# Reading the interface between a nanobody and ribosomal protein bL17

The surface this binder covers is a helical patch of bL17, a protein of the bacterial large ribosomal subunit, where hydrophobic side chains lie among charged ones. The binder is a nanobody of 126 residues. All structures and binding effects described here come from computation, not measurement.

Target sequence: MRHKVKRKKLNMQRDHRKALLRNLATSIILFENVKTTSAKAKQVRPIVERLITKAKTKDTVTAIRQIERVVFDDKAGKKLIEVLKDRYKDRPGGYTRIIKLGHRAGDAAEMVQIQLV

Starting binder: QVQLVESGGGLVQAGGSLRLSCAVSGRTSSLRTVGWFRQAPGKEREFVAGIVLSVGLTYVADSAKGRFTISRDNAKNSVYLQMDSLKPEDTALYYCAAALRLRGRLDLPEEDVDYWGQGTQVTVSS

Predicted complex (target, then binder):
């Protein structure tokens, strides 16, 4: 019983975190400069980088299928395939940059901007 | 099921413009692609343009590239074909088409179309 309850709680936390990170990844694709916590930026960075890599390296139909599992906004998906693929065609990686902004009042969370390069 | 209703067809002079609309209703959440086909008299029906709904990606046939633009209004569940620089060769019955599956190509093969509209006539005079 204790193991089942612990596992269920972790699954719910994982689902909420996945949705948060998907929305953040979508925002970074659309707006290219997003303010967030350092912890969230570090978690979302590989997601954004992999989306750009999929757009660049996969055939278009395969890229669509893989991107739509993560990105639910059609404008963000379109931008990945039609704009970002070409923008980074000659860049092997490192499509994002994190800039430290200091600490937020209240909970003192370290704040950053995560940007497309 | 899914219903497709075209509008916006008509008579236009060569070099003119026309915008076709396809209103999409019914169980639309299962659709993957919406597109336009056309059939000129005595010719086979041919793909004109399509849009992949999940990512907004568009594809336009070579015969219409640079002149036609497909777009989508999610709020109105509508897909549009903006036709510019029209030629007499564009005279045809234009059909909205929709598919439940995204296959290995961006152009929509006619055999993969699950739903058709009734068609709207476009006539381009010299």
């Amino acid at each position: 019983m204790r193991h089942k309850v612990k596992r269920k709680k972790l699954n719910m936390q994982r689902d909420h975190r996945k949705a948060l990170l998907r929305n953040l990844a979508t925002s970074i694709i659309l707006f290219e400069n997003v303010k967030t916590t350092s912890a969230k930026a570090k978690q979302v960075r590989p997601i954004v980088e992999r989306l750009i890599t999929k757009a660049k390296t996969k055939d278009t139909v395969t890229a669509i299928r893989q991107i739509e599992r993560v990105v639910f906004d059609d404008k963000a998906g379109k931008k990945l395939i039609e704009v970002l693929k070409d923008r980074y065609k000659d860049r092997p990686g490192g499509y994002t940059r994190i800039i430290k902004l200091g600490h937020r009042a209240g909970d003192a969370a370290e704040m950053v901007q995560i940007q497309l390069v | 099921q899914v219903q497709l209703v075209e509008s916006g067809g008509g008579l236009v002079q060569a070099g003119g413009s026309l915008r076709l609309s396809c209103a999409v209703s019914g169980r639309t959440s299962s659709l993957r692609t919406v597109g336009w086909f056309r059939q000129a008299p005595g010719k086979e029906r041919e793909f004109v343009a399509g849009i992949v709904l999940s990512v907004g990606l568009t594809y336009v046939a070579d015969s219409a590239k640079g002149r036609f633009t497909i777009s989508r209004d999610n709020a109105k569940n509508s897909v549009y074909l903006q036709m510019d620089s029209l030629k007499p060769e564009d005279t045809a019955l234009y059909y909205c088409a929709a598919a439940l599956r995204l296959r290995g190509r961006l152009d929509l093969p006619e055999e993969d179309v699950d739903y058709w509209g009734q068609g709207t006539q476009v006539t381009v005079s010299s």

Residues are numbered sequentially along each chain, not by an antibody scheme. At the start, the binder's CDR2 loop lays Val52, Val55 and Leu57 against the target's Ile64, with the latter two also reaching Ile81. The target's Glu68 takes a hydrogen bond from binder Ser54 and a salt bridge from Arg32 in CDR1, while its Asp74 pairs with framework Arg72. In CDR3, Leu102 rests on the target's Val61 and Ile64, and Leu106 on its Thr60. Every edit is to the binder, and each mutant is built from the best design so far.

## Around the target's Ile81, Glu82 and Val61

Is the Thr58→Arg mutant predicted to bind worse than the starting design?

Prediction: Yes, it is worse. Thr58 in CDR2 only grazes the target's Glu82. Arginine could in principle pair with that carboxylate, but the mutant has no reliable bound model, so a nearby opposite charge is evidently not enough.

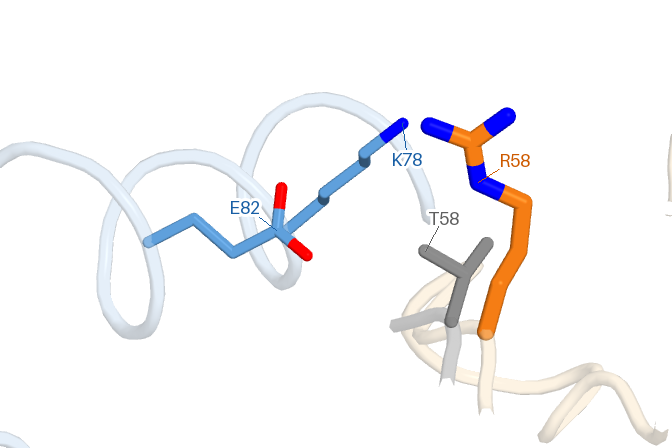
Thr58→Arg near the target's Lys78 and Glu82, with the old side chain gray, the new one orange and target residues blue. Each close-up shows one of several predicted models, with close polar atoms joined by dashes; only those that persist from model to model count as bonds in the text.

Could Leu57→Ala + Thr58→Phe raise the computed affinity?

Prediction: No, it likely reduces binding. Leu57 lies against the target's Ile64, Ile81 and Glu82, and the mutant cannot be placed with confidence. Alanine may leave too little hydrophobic surface, or phenylalanine may be too bulky next door; the effects cannot be separated.

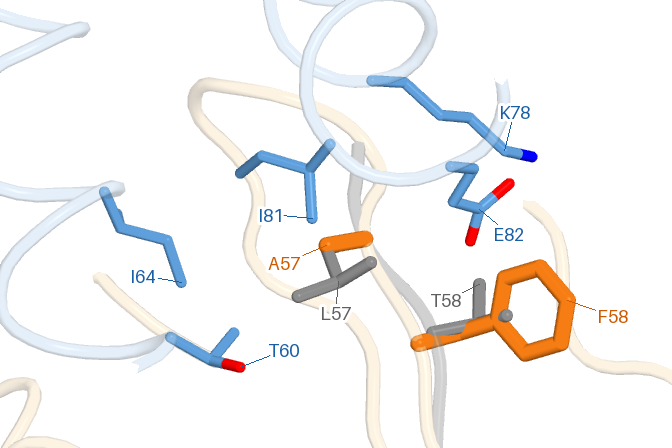
Leu57→Ala + Thr58→Phe laid onto the earlier design's pose, with the target's Ile64, Ile81 and Glu82.

Is Thr58→Ile + Arg105→Lys harmful or helpful to the modelled complex?

Prediction: Neither; it is roughly neutral. Both original residues are peripheral, Thr58 skimming the target's Glu82 and CDR3 Arg105 its Val61. The mutant's placement is uncertain, so no new contacts can be read from it. The starting design stays.

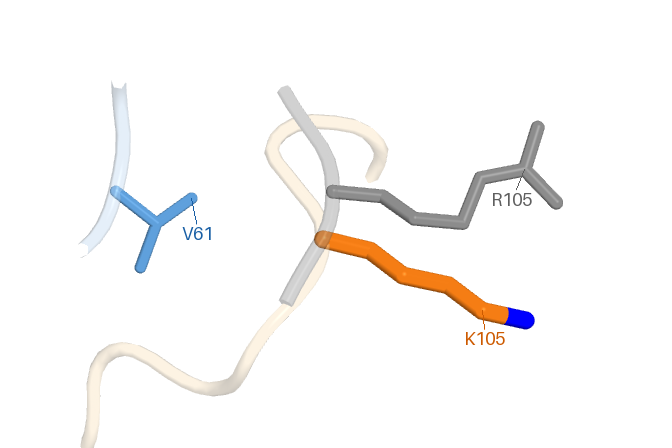
Arg105→Lys beside the target's Val61.

How would you characterise the impact of Leu57→Val on the modelled bound state?

Prediction: It is greatly stabilised. Valine keeps leucine's packing on the target's Ile64 and Ile81 but gives up Glu82. New hydrogen bonds involving backbone atoms link binder Gly56 to target Lys78 and binder Thr58 to target Glu82. The binder's Leu106 also gains Val61, although its Val55 loses Ile81. The shorter side chain probably lets the loop settle closer to the helix. This becomes the best design so far.

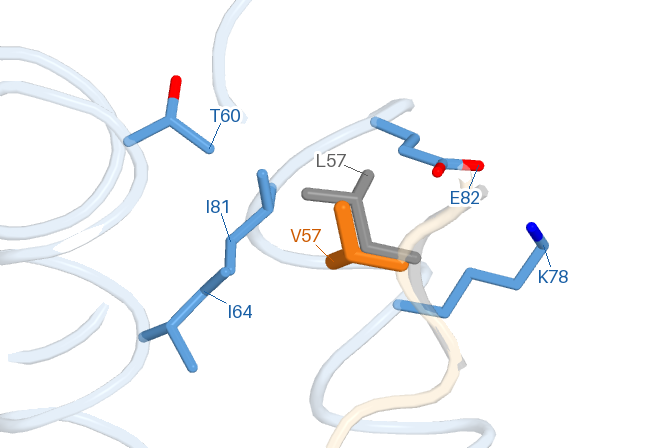
Leu57→Val among the target's Ile64, Lys78, Ile81 and Glu82.

## CDR3 and the target's Arg65

Following Gly104→Glu, how does predicted binding compare with the best design so far?

Prediction: It is comparable. Gly104 hardly meets the target's Val61 and Arg65. Glutamate brings its negative charge close to the target's Asp59, also negative, which may cancel any attraction to Arg65. The edit is not kept.

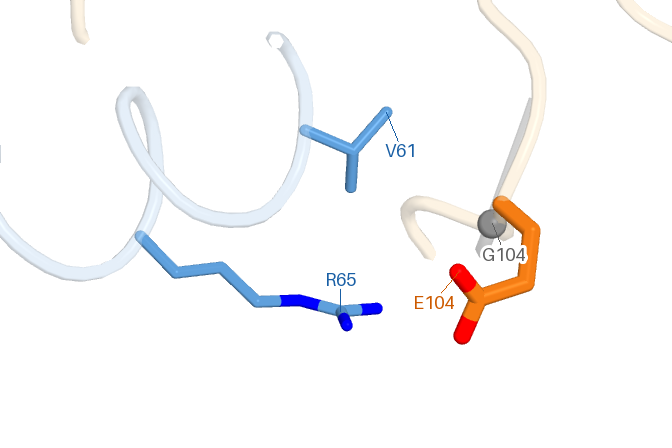
Gly104→Glu near the target's Val61 and Arg65.

Is the Gly104→Asp + Pro109→Glu mutant predicted to bind worse than the best design so far?

Prediction: No, it is better. Where glycine made only glancing contact, Asp104 forms a salt bridge with the target's Arg65, perhaps because its shorter arm places the charge better than glutamate's does. Position 109 has no stable target contact before or after. The bridge is a plausible cause, but neither edit is tested alone. Both are carried forward.

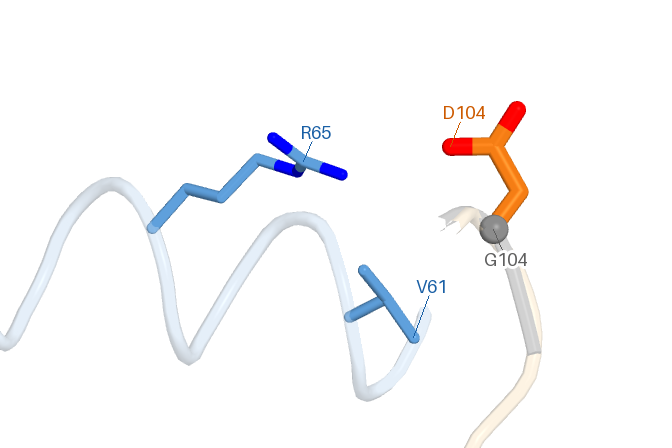
Gly104→Asp with the target's Val61 and Arg65.

Could Leu102→Glu raise the computed affinity?

Prediction: No, it likely reduces binding sharply. Leu102 covers the target's Val61 and Ile64 and has a backbone hydrogen bond with Arg65. With glutamate, no dependable pose emerges. Pressing a carboxylate against hydrophobic side chains probably costs more than the nearby arginine can repay.

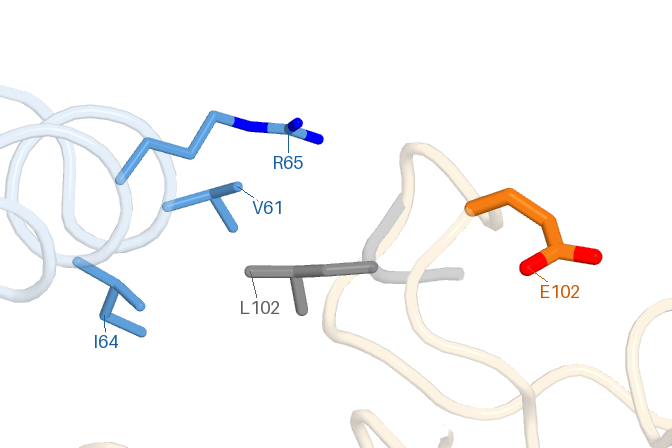
Leu102→Glu laid onto the earlier design's pose, with the target's Val61, Ile64 and Arg65.

## CDR2 along the target's Glu68, Asp74 and Lys78

Is Val57→Leu harmful or helpful to the modelled complex?

Prediction: Very harmful. Leucine keeps valine's contacts with the target's Ile64 and Ile81 and reaches Glu82 again, but the backbone hydrogen bonds from binder Gly56 to Lys78 and from binder Thr58 to Glu82 disappear. The extra bulk seems to prop the loop away from the helix.

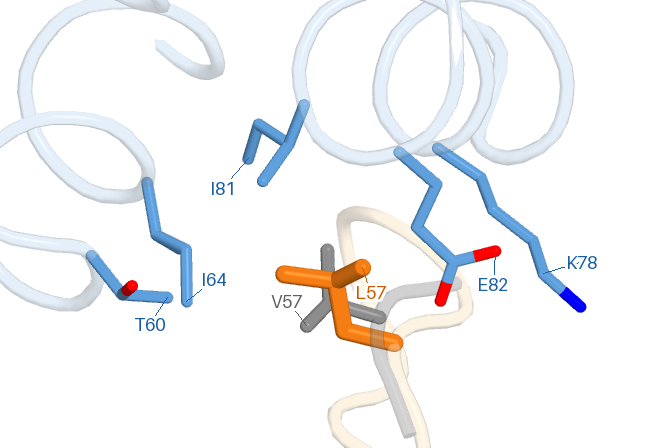
Val57→Leu among the target's Ile64, Lys78, Ile81 and Glu82.

How would you characterise the impact of Ser54→Asn on the modelled bound state?

Prediction: It is strongly destabilised. Serine sits against the target's Glu68 and hydrogen-bonds to it, whereas asparagine merely brushes Glu68 and the stretch from Val71 to Asp74. Binder Val55 also loses the target's Gly77, and binder Leu102 its Ile64. The site appears to suit a small hydroxyl better than a longer amide.

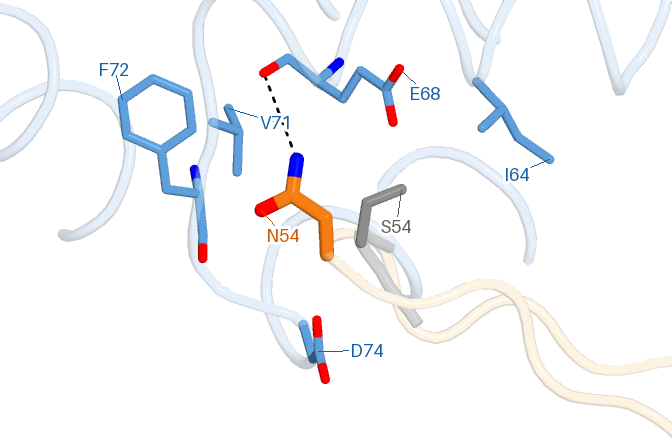
Ser54→Asn near the target's Glu68, Val71, Phe72 and Asp74.

Following Ser54→His, how does predicted binding compare with the best design so far?

Prediction: It is far worse. Serine's bond to the target's Glu68 gives way to a backbone hydrogen bond with Asp74, and binder Gly56 loses its bond to Lys78. As with asparagine, a larger polar group probably cannot fit where serine does.

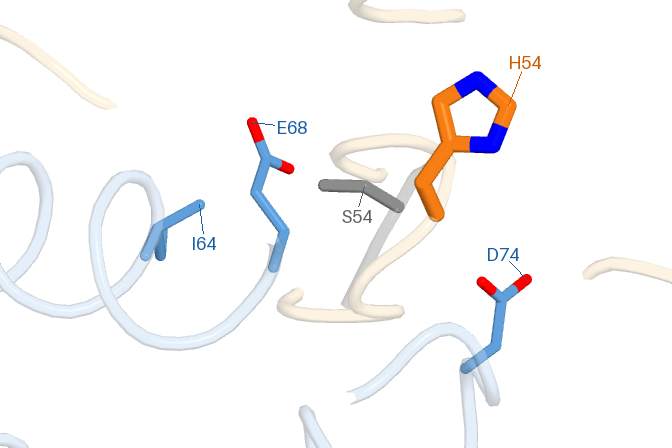
Ser54→His with the target's Ile64, Glu68 and Asp74.

Is the Gly56→Ser mutant predicted to bind worse than the best design so far?

Prediction: No, it is better. Glycine offers only its backbone hydrogen bond with the target's Lys78. Serine keeps that, adds a hydrogen bond to Asp74 and nestles against both residues. A small hydroxyl seems able to reach the carboxylate without displacing the loop. The edit is kept.

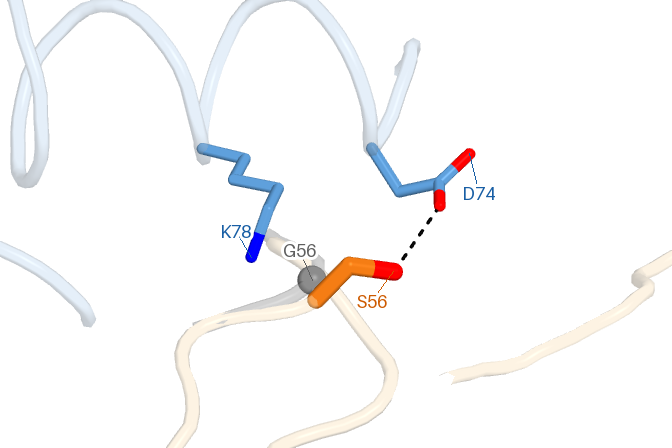
Gly56→Ser beside the target's Asp74 and Lys78.

## The loops around the target's Val61 and Ile64

Could Arg103→Pro raise the computed affinity?

Prediction: No, it likely reduces binding. Either residue at this CDR3 position only skims the target's Val61 and Arg65. Binder Leu102 gains packing on Arg65, while binder Ser56 loses its packing on Lys78. These shifts do not clearly explain the result; proline's rigid backbone may alter the loop.

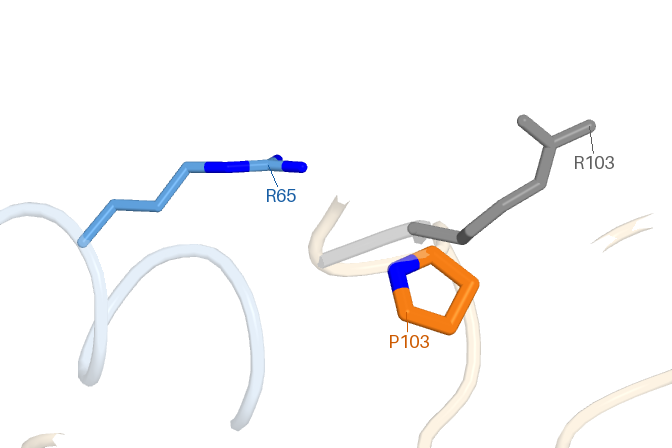
Arg103→Pro near the target's Arg65.

Is Arg32→Tyr + Leu106→Thr harmful or helpful to the modelled complex?

Prediction: Very harmful. Arg32 supplies a salt bridge to the target's Glu68, and Leu106 covers its Thr60 and Val61. The mutant has no trustworthy pose. Tyrosine lacks the positive charge and threonine is smaller and more polar, so either edit, or both, could be responsible.

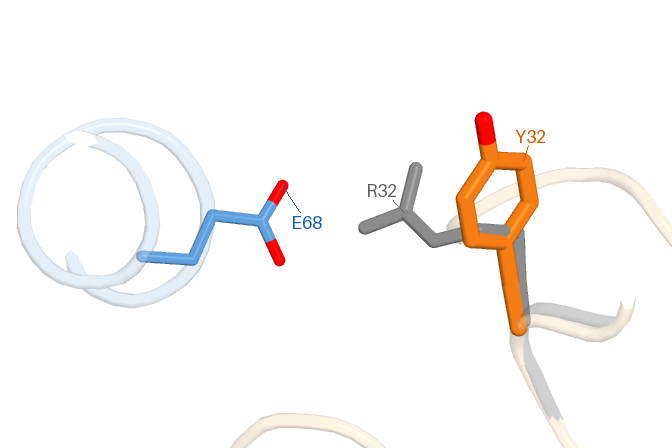
Arg32→Tyr laid onto the earlier design's pose, with the target's Glu68.

How would you characterise the impact of Leu102→Met + Asp104→Trp on the modelled bound state?

Prediction: It is strongly destabilised. In the best design so far, Leu102 rests on the target's Val61 and keeps its backbone bond with Arg65, while Asp104 now touches those residues only lightly. The mutant cannot be positioned reliably. Flexible methionine may fit less well, or tryptophan may crowd the loop; neither is isolated.

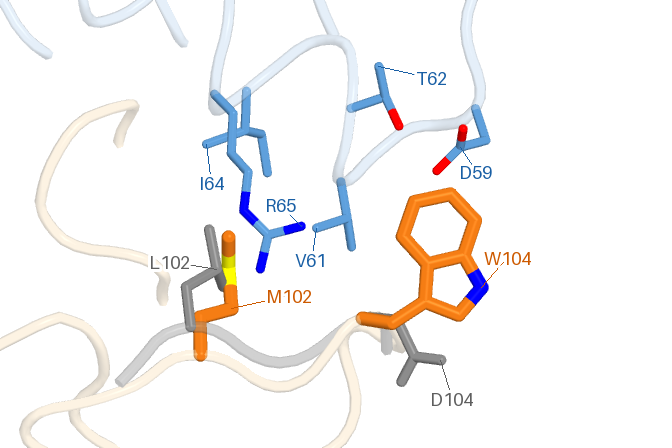
Leu102→Met + Asp104→Trp laid onto the earlier design's pose, with the target's Asp59, Val61, Ile64 and Arg65.

Following Val52→Arg, how does predicted binding compare with the best design so far?

Prediction: It is far worse. Val52 in CDR2 sits against the target's Ile64, and with arginine there is no convincing bound arrangement. A long, charged side chain is probably a poor match for this hydrophobic spot.

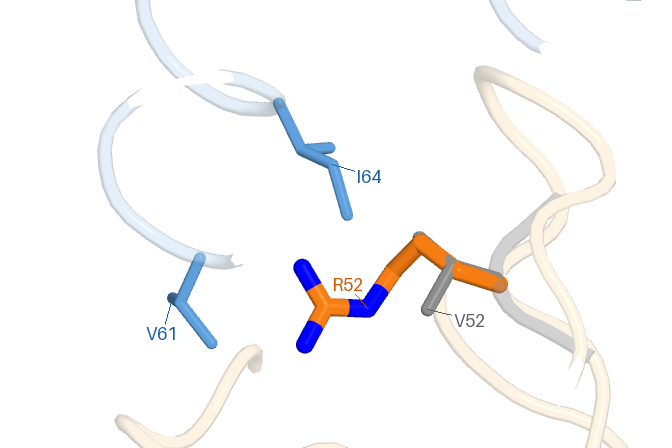
Val52→Arg near the target's Val61 and Ile64.

Is the Arg105→Pro mutant predicted to bind worse than the best design so far?

Prediction: Yes, much worse. Arg105 scarcely reaches the target's Val61, so lost contact hardly explains the drop or the mutant's uncertain placement. Proline may distort the CDR3 backbone that presents Leu102 and Leu106.

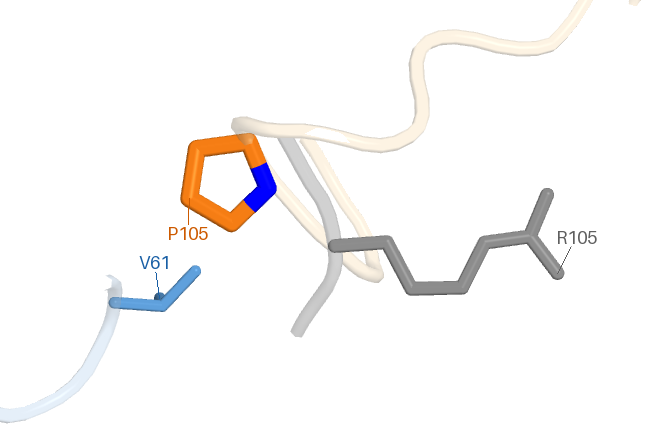
Arg105→Pro laid onto the earlier design's pose, with the target's Val61.

Could Val57→Leu raise the computed affinity now that Ser56 is present?

Prediction: No, it likely reduces binding greatly. Leucine again adds the target's Glu82 to valine's contacts with Ile64 and Ile81. Meanwhile binder Val55 loses its backbone-to-backbone bond with Lys78, Ser56 its packing on Lys78, and Thr58 its backbone bond with Glu82. Once more, the longer side chain appears to cost its neighbours their contacts.

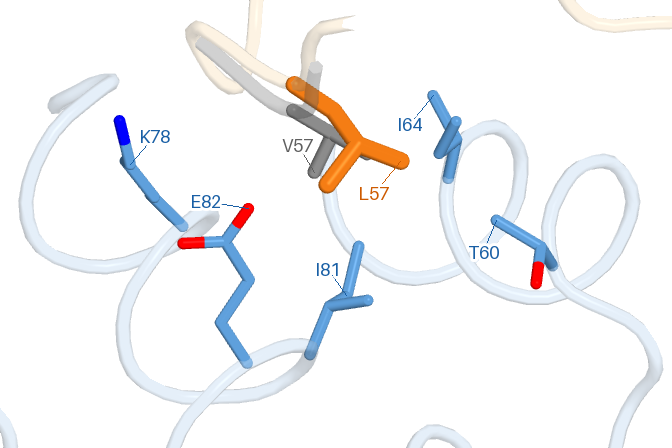
Val57→Leu in the Ser56 design, with the target's Ile64, Lys78, Ile81 and Glu82.

## What this target wants from a binder

The best design overall carries Gly56→Ser + Leu57→Val + Gly104→Asp + Pro109→Glu. It has a confidently modelled interface and is predicted to bind far better than the start.

Final binder: QVQLVESGGGLVQAGGSLRLSCAVSGRTSSLRTVGWFRQAPGKEREFVAGIVLSVSVTYVADSAKGRFTISRDNAKNSVYLQMDSLKPEDTALYYCAAALRLRDRLDLEEEDVDYWGQGTQVTVSS

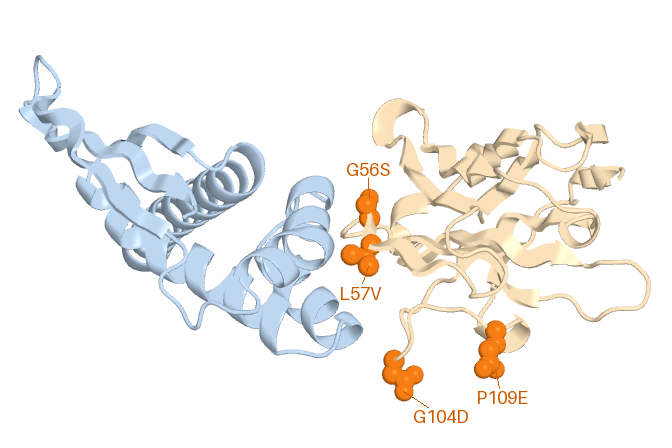
The whole final complex, with the target pale blue, the binder pale orange and side chains that differ from the start as orange spheres.

The predictions favor a compact CDR2 lying close to the target. Binder valines at 52, 55 and 57 cover the target's Ile64, with Val57 also on Ile81. Serines at 54 and 56 hydrogen-bond to the target's Glu68 and Asp74, and backbone bonds tie the loop to its Lys78 and Glu82.

Around this core, the models retain binder Arg32 opposite the target's Glu68, framework Arg72 and Asn74 opposite its Asp74, and leucines at 102 and 106 over its Val61. Aspartate at binder position 104 is favored only in company with Glu109, and its salt bridge does not persist in the final model.

The predictions argue against leucine at binder position 57, larger polar residues at 54, arginine at 52 or 58, glutamate at 102, and proline at 103 or 105. Above all, they favor side chains that cover the hydrophobic patch while leaving room for the loop's hydrogen bonds.